# Shaping a nanobody against a glutaredoxin domain-containing protein

Our target is a glutaredoxin domain-containing protein from Gammaproteobacteria.

Target sequence: MNIRKIKKYLLPTLLYGAVAYSLFFIYQDQIRVLTQEVSAREIDPQCDIIMYTTADCPYCKKAKKYLASQGAQWCEKDIEWSDEDMAMFRKLGGKGTPLTIIGNQVIGGYVKSRFDQALQQLK

Starting nanobody: QVQLVESGGGLVQPGGSLRLSCAASRSTLSSYLVGWYRQAPGKERESVASHVVSGKTYYADSVKGRFTISRDNAKNTVYLQMNSLKPEDTAVYYCTTRGPFSVDRSWGQGTQVTVSS

Predicted complex (target, then binder):
Amino acid sequence: MNIRKIKKYLLPTLLYGAVAYSLFFIYQDQIRVLTQEVSAREIDPQCDIIMYTTADCPYCKKAKKYLASQGAQWCEKDIEWSDEDMAMFRKLGGKGTPLTIIGNQVIGGYVKSRFDQALQQLK
Amino acid sequence: QVQLVESGGGLVQPGGSLRLSCAASRSTLSSYLVGWYRQAPGKERESVASHVVSGKTYYADSVKGRFTISRDNAKNTVYLQMNSLKPEDTAVYYCTTRGPFSVDRSWGQGTQVTVSS
Repeated sequence: MNIRKIKKYLLPTLLYGAVAYSLFFIYQDQIRVLTQEVSAREIDPQCDIIMYTTADCPYCKKAKKYLASQGAQWCEKDIEWSDEDMAMFRKLGGKGTPLTIIGNQVIGGYVKSRFDQALQQLK
Repeated sequence: QVQLVESGGGLVQPGGSLRLSCAASRSTLSSYLVGWYRQAPGKERESVASHVVSGKTYYADSVKGRFTISRDNAKNTVYLQMNSLKPEDTAVYYCTTRGPFSVDRSWGQGTQVTVSS
């Protein structure tokens, strides 16, 4: 048995394993950043609630009616006019409207229970 | 990829009118948000008017009431009627399209509009 051959192959294997582990750690950190809650105030400092909308959006109308019934105020971002708002909408994973950020919770569509939970956490 | 060709630019006196046209090929415009942007020398390109798939129109505050965007799907063409032109409207005007939920725009080459005495 040649110990020098074992050390010769073991060192590259351990180095490769350490690199792979480091990349996995970096990838896990990036996953945690990607799943980290995005705050409405980080996007627009004057807004605790942001709703991305289009003109012909029945669920936007329902969502706005519900927020108003709860005494909430929101900032509306029109993605059909503003390319900047369209770009942020896509960056947040938007595929349709409404896309609503309540505090640090990103909610696709109108889902009352998720709105309720996010509004309570906003307090 | 949709191809866009603008025409109708030129030199006009203040208070005059121009009609810009944008002919599309390689795709129909009916499913696209279409619009006009402009860029004056030394300034950022800015949105002027937009015509969305549902038919709603949008205008920059600086042109509202003076400019009208329209489209003719049969001719696969977008128009910008510019009335009461001002020297501040001097710019290269670009026709553009994107999908309703897309950041990817197609652009024409631009057409120069110059409003001067």

The site spans loops, a strand and a helix. Target residues D78, E80 and D83 form an acidic stretch around W81, with A55 and D56 on a nearby loop and M86, A87, F89 and R90 along the helix. The nanobody meets the W81 region mainly with CDR2, and the helix mainly with CDR3.

Every structure and outcome here is predicted, and none rests on a binding measurement. Numbering runs sequentially along each chain, without an antibody scheme. We compare each mutant with the best design so far, on which it is built.

## 1. Y58F

We begin in CDR2 with Y58F, which is computed to be strongly unfavorable. Binder Y58 hydrogen bonds to target D78 and E80 and rests against W81. With phenylalanine, the nanobody cannot be placed reliably. Only the hydroxyl is missing, which suggests that its bonds to the acids matter greatly.

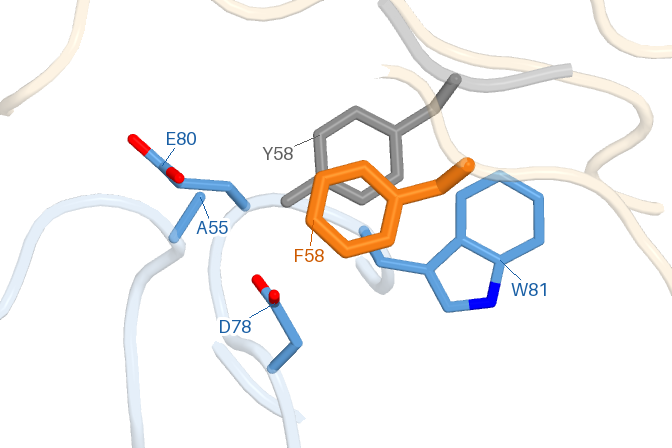
Y58F is shown with the old side chain in gray, the new one in orange, and target A55, D78, E80 and W81 in blue. These views use one predicted model apiece and draw its polar contacts as dashes; only those that persist from model to model count as bonds in the text.

## 2. S50V and Y59F

This mutant pairs S50V with Y59F in CDR2, and is computed to be favorable. Binder position 50 lies against target W81 before and after, while position 59 only grazes it. Valine may suit the tryptophan ring better than polar serine does, but we cannot separate the replacements. Both carry forward.

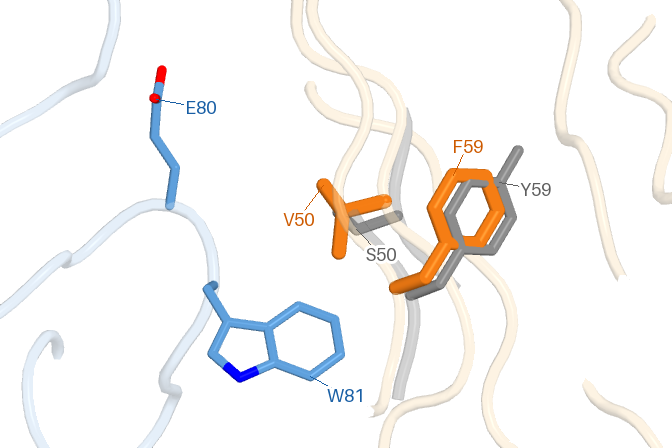
S50V and Y59F appear with target E80 and W81.

## 3. V52R

For V52R, also in CDR2, the computed effect is strongly unfavorable. Valine touches target E80; arginine keeps that contact, reaches A55 and forms salt bridges with D78 and E80. Meanwhile, binder K56 trades contact with target A55 for a salt bridge to D56, and binder Y58 loses its hydrogen bond to target E80. Perhaps disturbing these neighbors outweighs the new charge pairs.

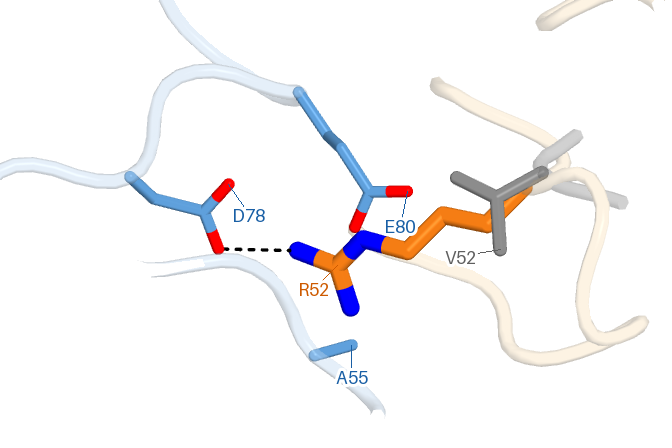
V52R is drawn beside target A55, D78 and E80.

## 4. F101V

Moving to CDR3, we find that F101V is computed to be highly unfavorable. The phenylalanine ring nestles against target I79, F89 and G96, whereas valine only brushes R90. The nanobody shifts, separating its V103 from target M86 and R90, and its K56 from target A55. The ring probably serves as an anchor that valine is too short to replace.

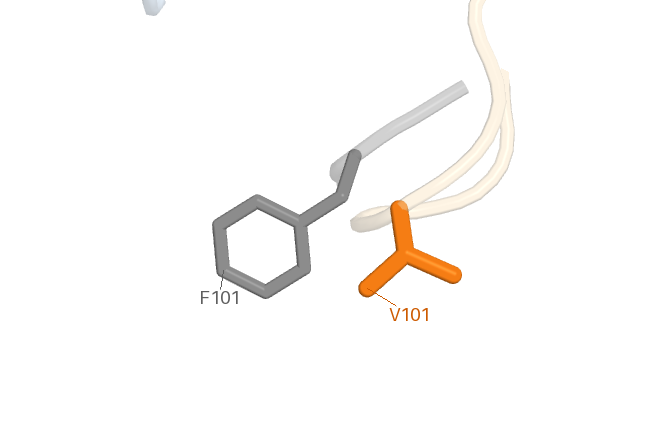
F101V is shown with the old binder laid onto the new pose and no target residue near enough to draw.

## 5. S102M

Next door, S102M is computed to be very unfavorable. The serine hardly meets target M86, yet with methionine no dependable binding arrangement emerges. The loop may lack room for a long side chain, but the contacts do not explain the result.

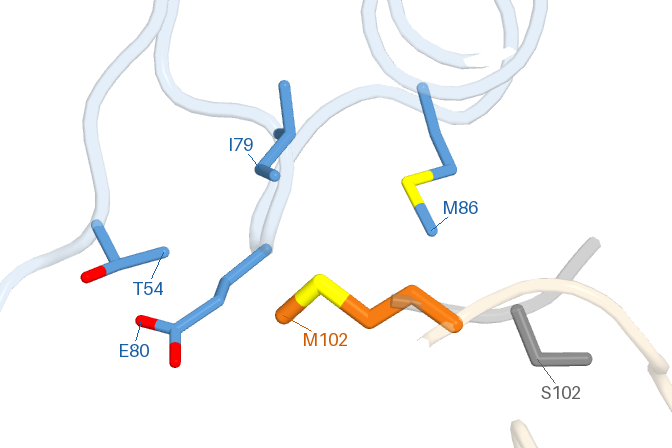
S102M appears with target T54, I79, E80 and M86.

## 6. R105K

The CDR3 replacement R105K is computed to be roughly neutral. Lysine preserves the salt bridge that arginine makes with target D83, so either positive side chain seems to serve. The best design so far keeps R105.

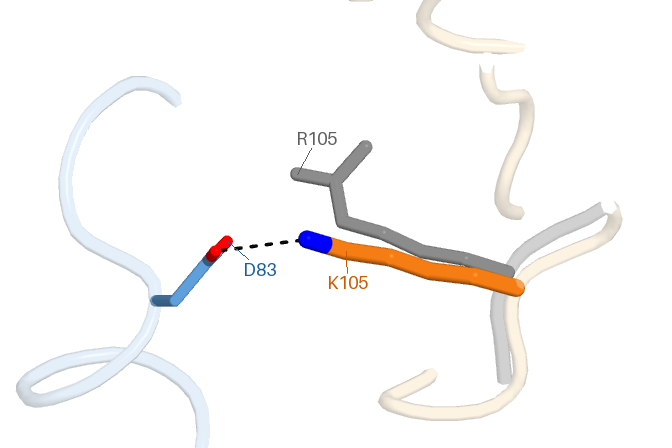
R105K is shown next to target D83.

## 7. Y58R

Back in CDR2, Y58R is computed to be favorable. The tyrosine's hydrogen bonds to target D78 and E80 give way to a salt bridge with D78, and contact with W81 remains. Binder S54 gains a hydrogen bond to target D56, while binder K56 settles against D56 and bonds to the backbone of target A55. Binder V103 eases away from target R90.

Arginine plausibly fits because it offers charge to the acid and a broad surface to the tryptophan. We carry R58 forward.

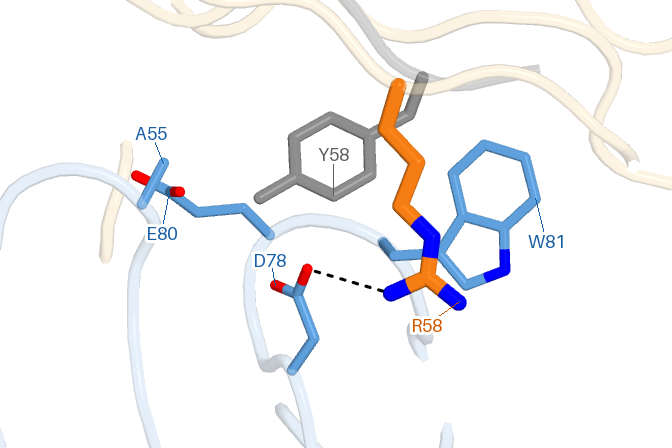
Y58R is drawn among target A55, D78, E80 and W81.

## 8. R58Y and S102D

Together, R58Y in CDR2 and S102D in CDR3 are computed to be unfavorable. Tyrosine recovers its hydrogen bonds to target D78 and E80 in place of the salt bridge, and binder D102 only skims target M86. Binder V103 regains target R90, but binder K56 loses its bond to the target backbone at A55. Undoing the previous gain could explain this, although the aspartate's share is unknown.

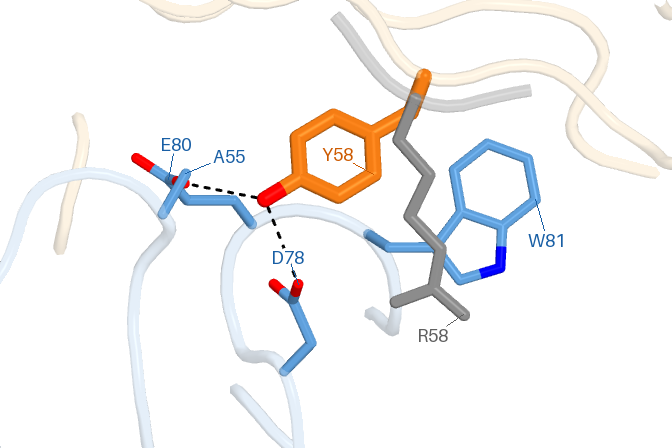
R58Y appears with target A55, D78, E80 and W81.

## 9. R58E and R98G

Combining R58E in CDR2 with R98G in CDR3 is computed to be severely unfavorable. Binder R58 pairs with target D78, while binder R98 pairs with target D83, bonds to the I79 backbone and leans on M86. The mutant has no trustworthy placement. Removing positive charges and adding an acid probably suits this acidic surface poorly, but we cannot apportion the loss.

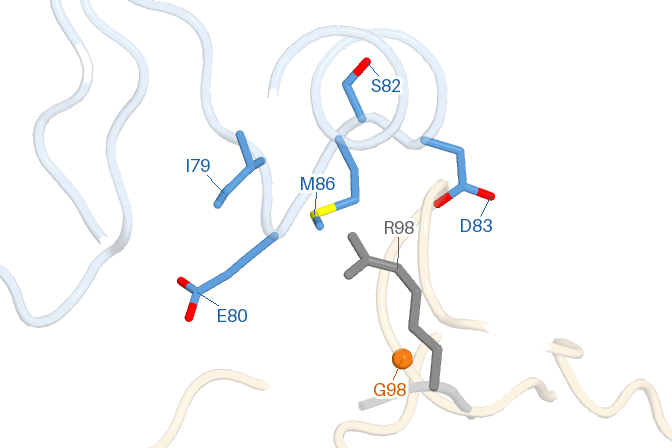
R98G is shown with target I79, E80, S82, D83 and M86, with the mutant laid onto the earlier design's pose.

## 10. S54P

With S54P in CDR2, the computed outcome is strongly unfavorable. Serine hydrogen bonds to target D56; with proline, the nanobody's position becomes uncertain. Proline cannot donate that bond and also restricts the backbone, so it may distort the loop.

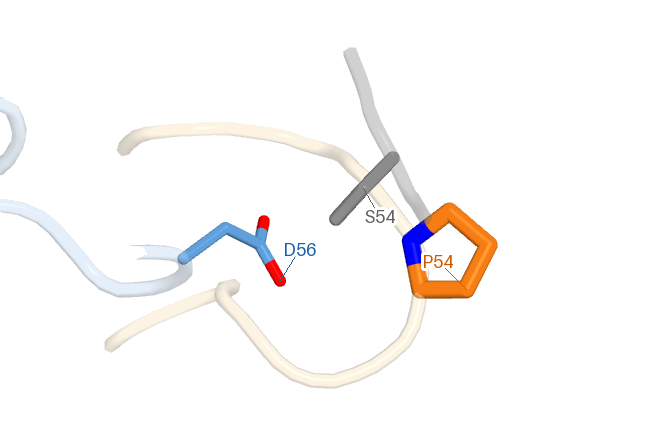
S54P appears near target D56, with the mutant superimposed on the earlier design's pose.

## 11. L33V

In CDR1, L33V is computed to be unfavorable by a wide margin. Leucine lies against target E80, which valine scarcely reaches. Binder R98 also adjusts, gaining a hydrogen bond to the target backbone at E80 and leaving M86. Both side chains are hydrophobic, so leucine's length or shape seems to be what counts.

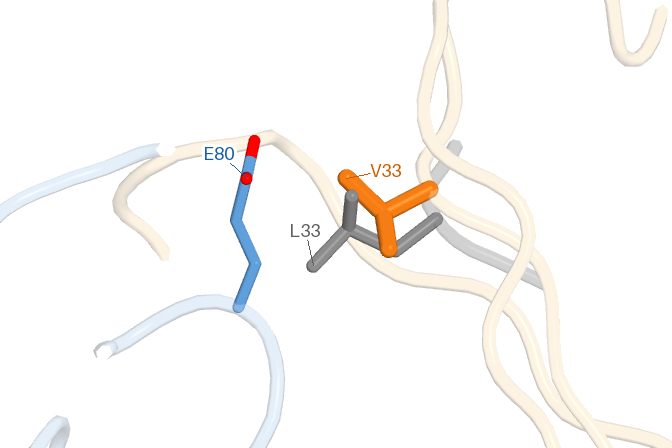
L33V is drawn beside target E80.

## 12. S54I

The CDR2 mutant S54I is computed to be unfavorable. Isoleucine sits against target A55 and D56 but cannot make serine's hydrogen bond, and binder K56 loses both its close fit and its salt bridge with target D56. The cost is smaller than with proline, though both results suggest that a small hydrogen bond donor suits this spot.

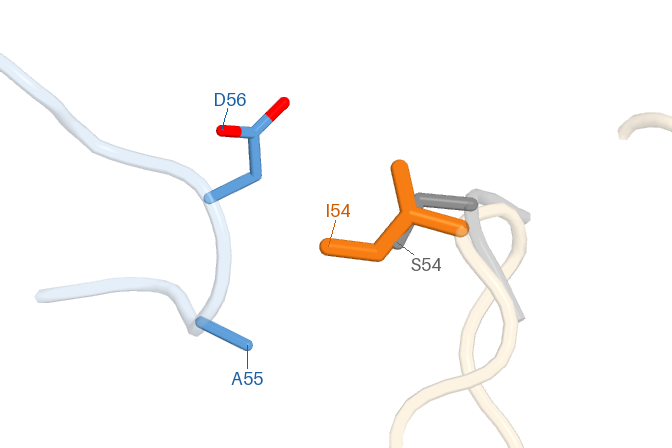
S54I appears with target A55 and D56.

## 13. K56S and R98M

Now K56S in CDR2 joins R98M in CDR3, and the pair is computed to be highly unfavorable. Serine gives up lysine's hold on target A55 and D56. Methionine touches target E80 and M86, but lacks arginine's links to D83 and the I79 backbone.

Binder Y37 and S47 gain hydrogen bonds to the backbone of target W81, while binder F101 leaves target I79, F89 and G96. The lost charge pairs and displaced ring probably both matter, and either replacement could be responsible.

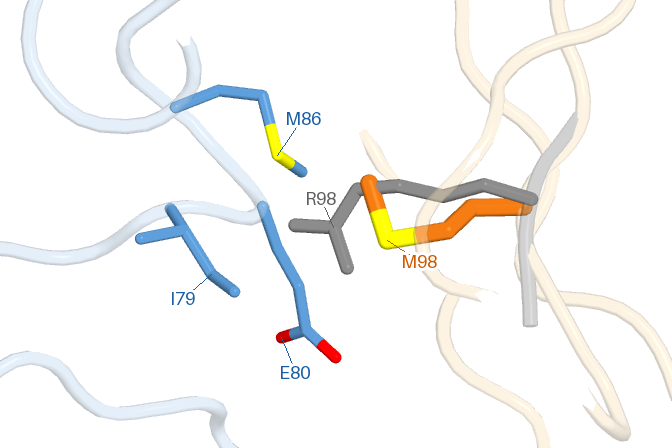
R98M is shown with target I79, E80 and M86, with the old binder laid onto the new pose.

## 14. R58V

R58V, in CDR2, is computed to be very unfavorable. Where arginine spans target D78 and W81, valine leaves us without a reliable model of the complex. As with phenylalanine, a nonpolar side chain appears insufficient beside the acid.

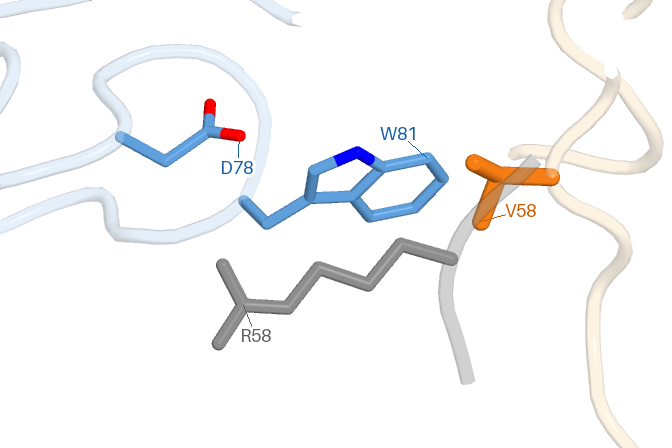
R58V is drawn with target D78 and W81.

## 15. R58D

At the same position, R58D has a strongly unfavorable computed effect. No convincing binding arrangement is found. Aspartate would bring a negative charge toward target D78, arginine's salt bridge partner, so repulsion and shorter reach are both plausible causes.

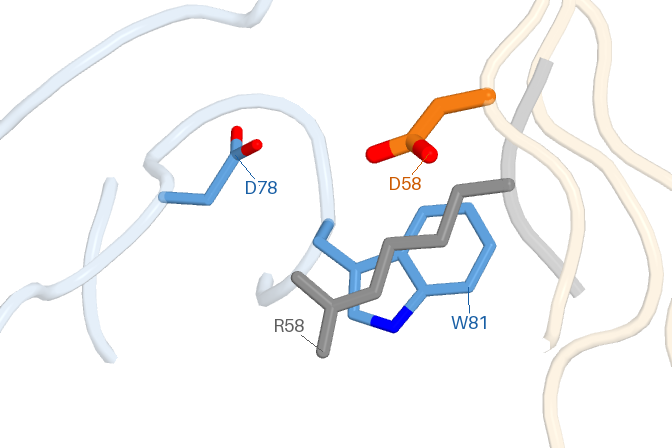
R58D appears beside target D78 and W81.

## 16. R105S

In CDR3, R105S is computed to be severely unfavorable. Arginine rests on target D83 and forms a salt bridge with it, whereas the serine mutant cannot be positioned with confidence. Since lysine is tolerated in an earlier design, this position likely needs a long, positive side chain.

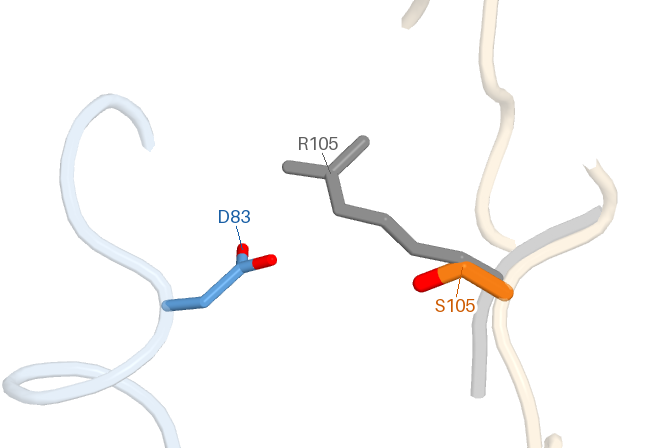
R105S is shown near target D83, with the mutant laid onto the earlier design's pose.

## 17. V103E

For V103E in CDR3, the computed effect is essentially neutral. Valine at this stage only brushes target M86, A87 and R90. Glutamate fits more closely against A87 and R90 but forms no salt bridge. The position seems permissive, and we keep valine.

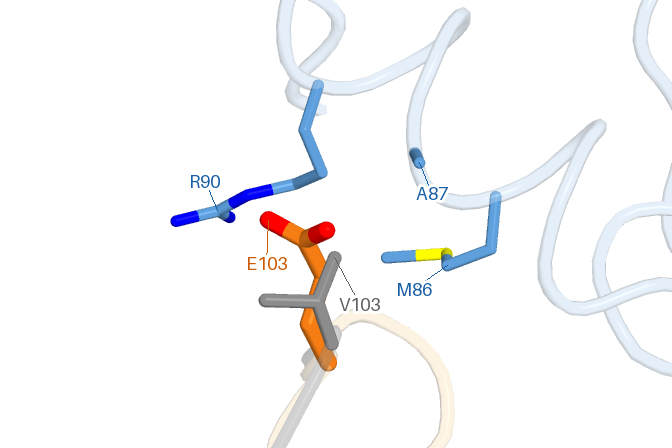
V103E appears with target M86, A87 and R90.

## 18. V52R

We return to V52R in CDR2, and here it is computed to be favorable. Arginine again extends valine's contact with target E80 to A55 and forms salt bridges with D78 and E80. Binder S54 draws closer to target D56, while binder K56 loses its bond to the backbone of target A55.

The only sequence difference from mutant 3 is arginine in place of tyrosine at binder position 58. Plausibly R52 competes with Y58 for target E80, whereas R58 has no bond to E80 to lose. This replacement is kept.

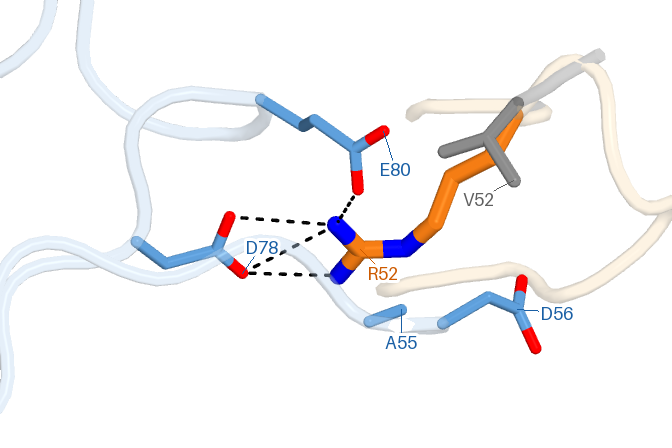
V52R is drawn among target A55, D56, D78 and E80.

## What this target wants from a binder

The best design overall carries S50V, V52R, Y58R and Y59F. It is computed to be far more favorable than the start, and its interface is predicted with confidence.

Final sequence: QVQLVESGGGLVQPGGSLRLSCAASRSTLSSYLVGWYRQAPGKERESVAVHRVSGKTRFADSVKGRFTISRDNAKNTVYLQMNSLKPEDTAVYYCTTRGPFSVDRSWGQGTQVTVSS

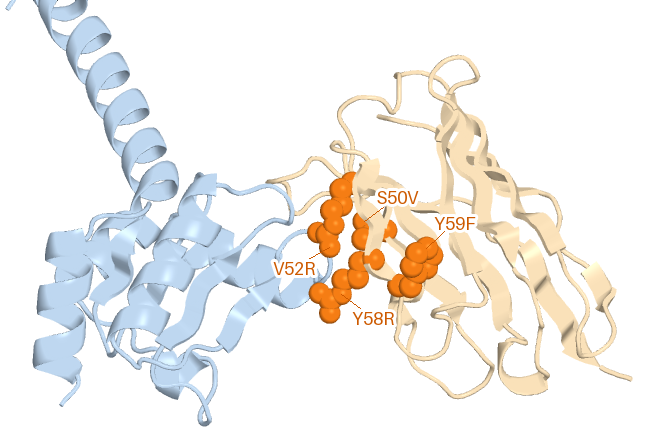
The whole final complex shows the target in pale blue and the binder in pale orange, with side chains that differ from the start as orange spheres.

The predictions favor long, positive side chains facing the target's acids: binder R58 at target D78, R52 at D78 and E80, and arginine or lysine at 105 opposite D83. They also support keeping binder K56 and R98, facing target D56 and D83, although neither is changed alone.

Around those charges, they favor the large ring of binder F101 against target I79, F89 and G96, leucine at 33 reaching target E80, and serine at 54 bonding to target D56. Binder V50, against target W81, is supported only together with F59. Position 103 accepts valine or glutamate.

The predictions argue against nonpolar or acidic residues at binder position 58, proline or isoleucine at 54, methionine at 102, serine at 105, and shrinking 33 or 101 to valine. They also favor judging each new salt bridge with its neighbors: arginine at 52 helps alongside R58 and hurts badly alongside Y58.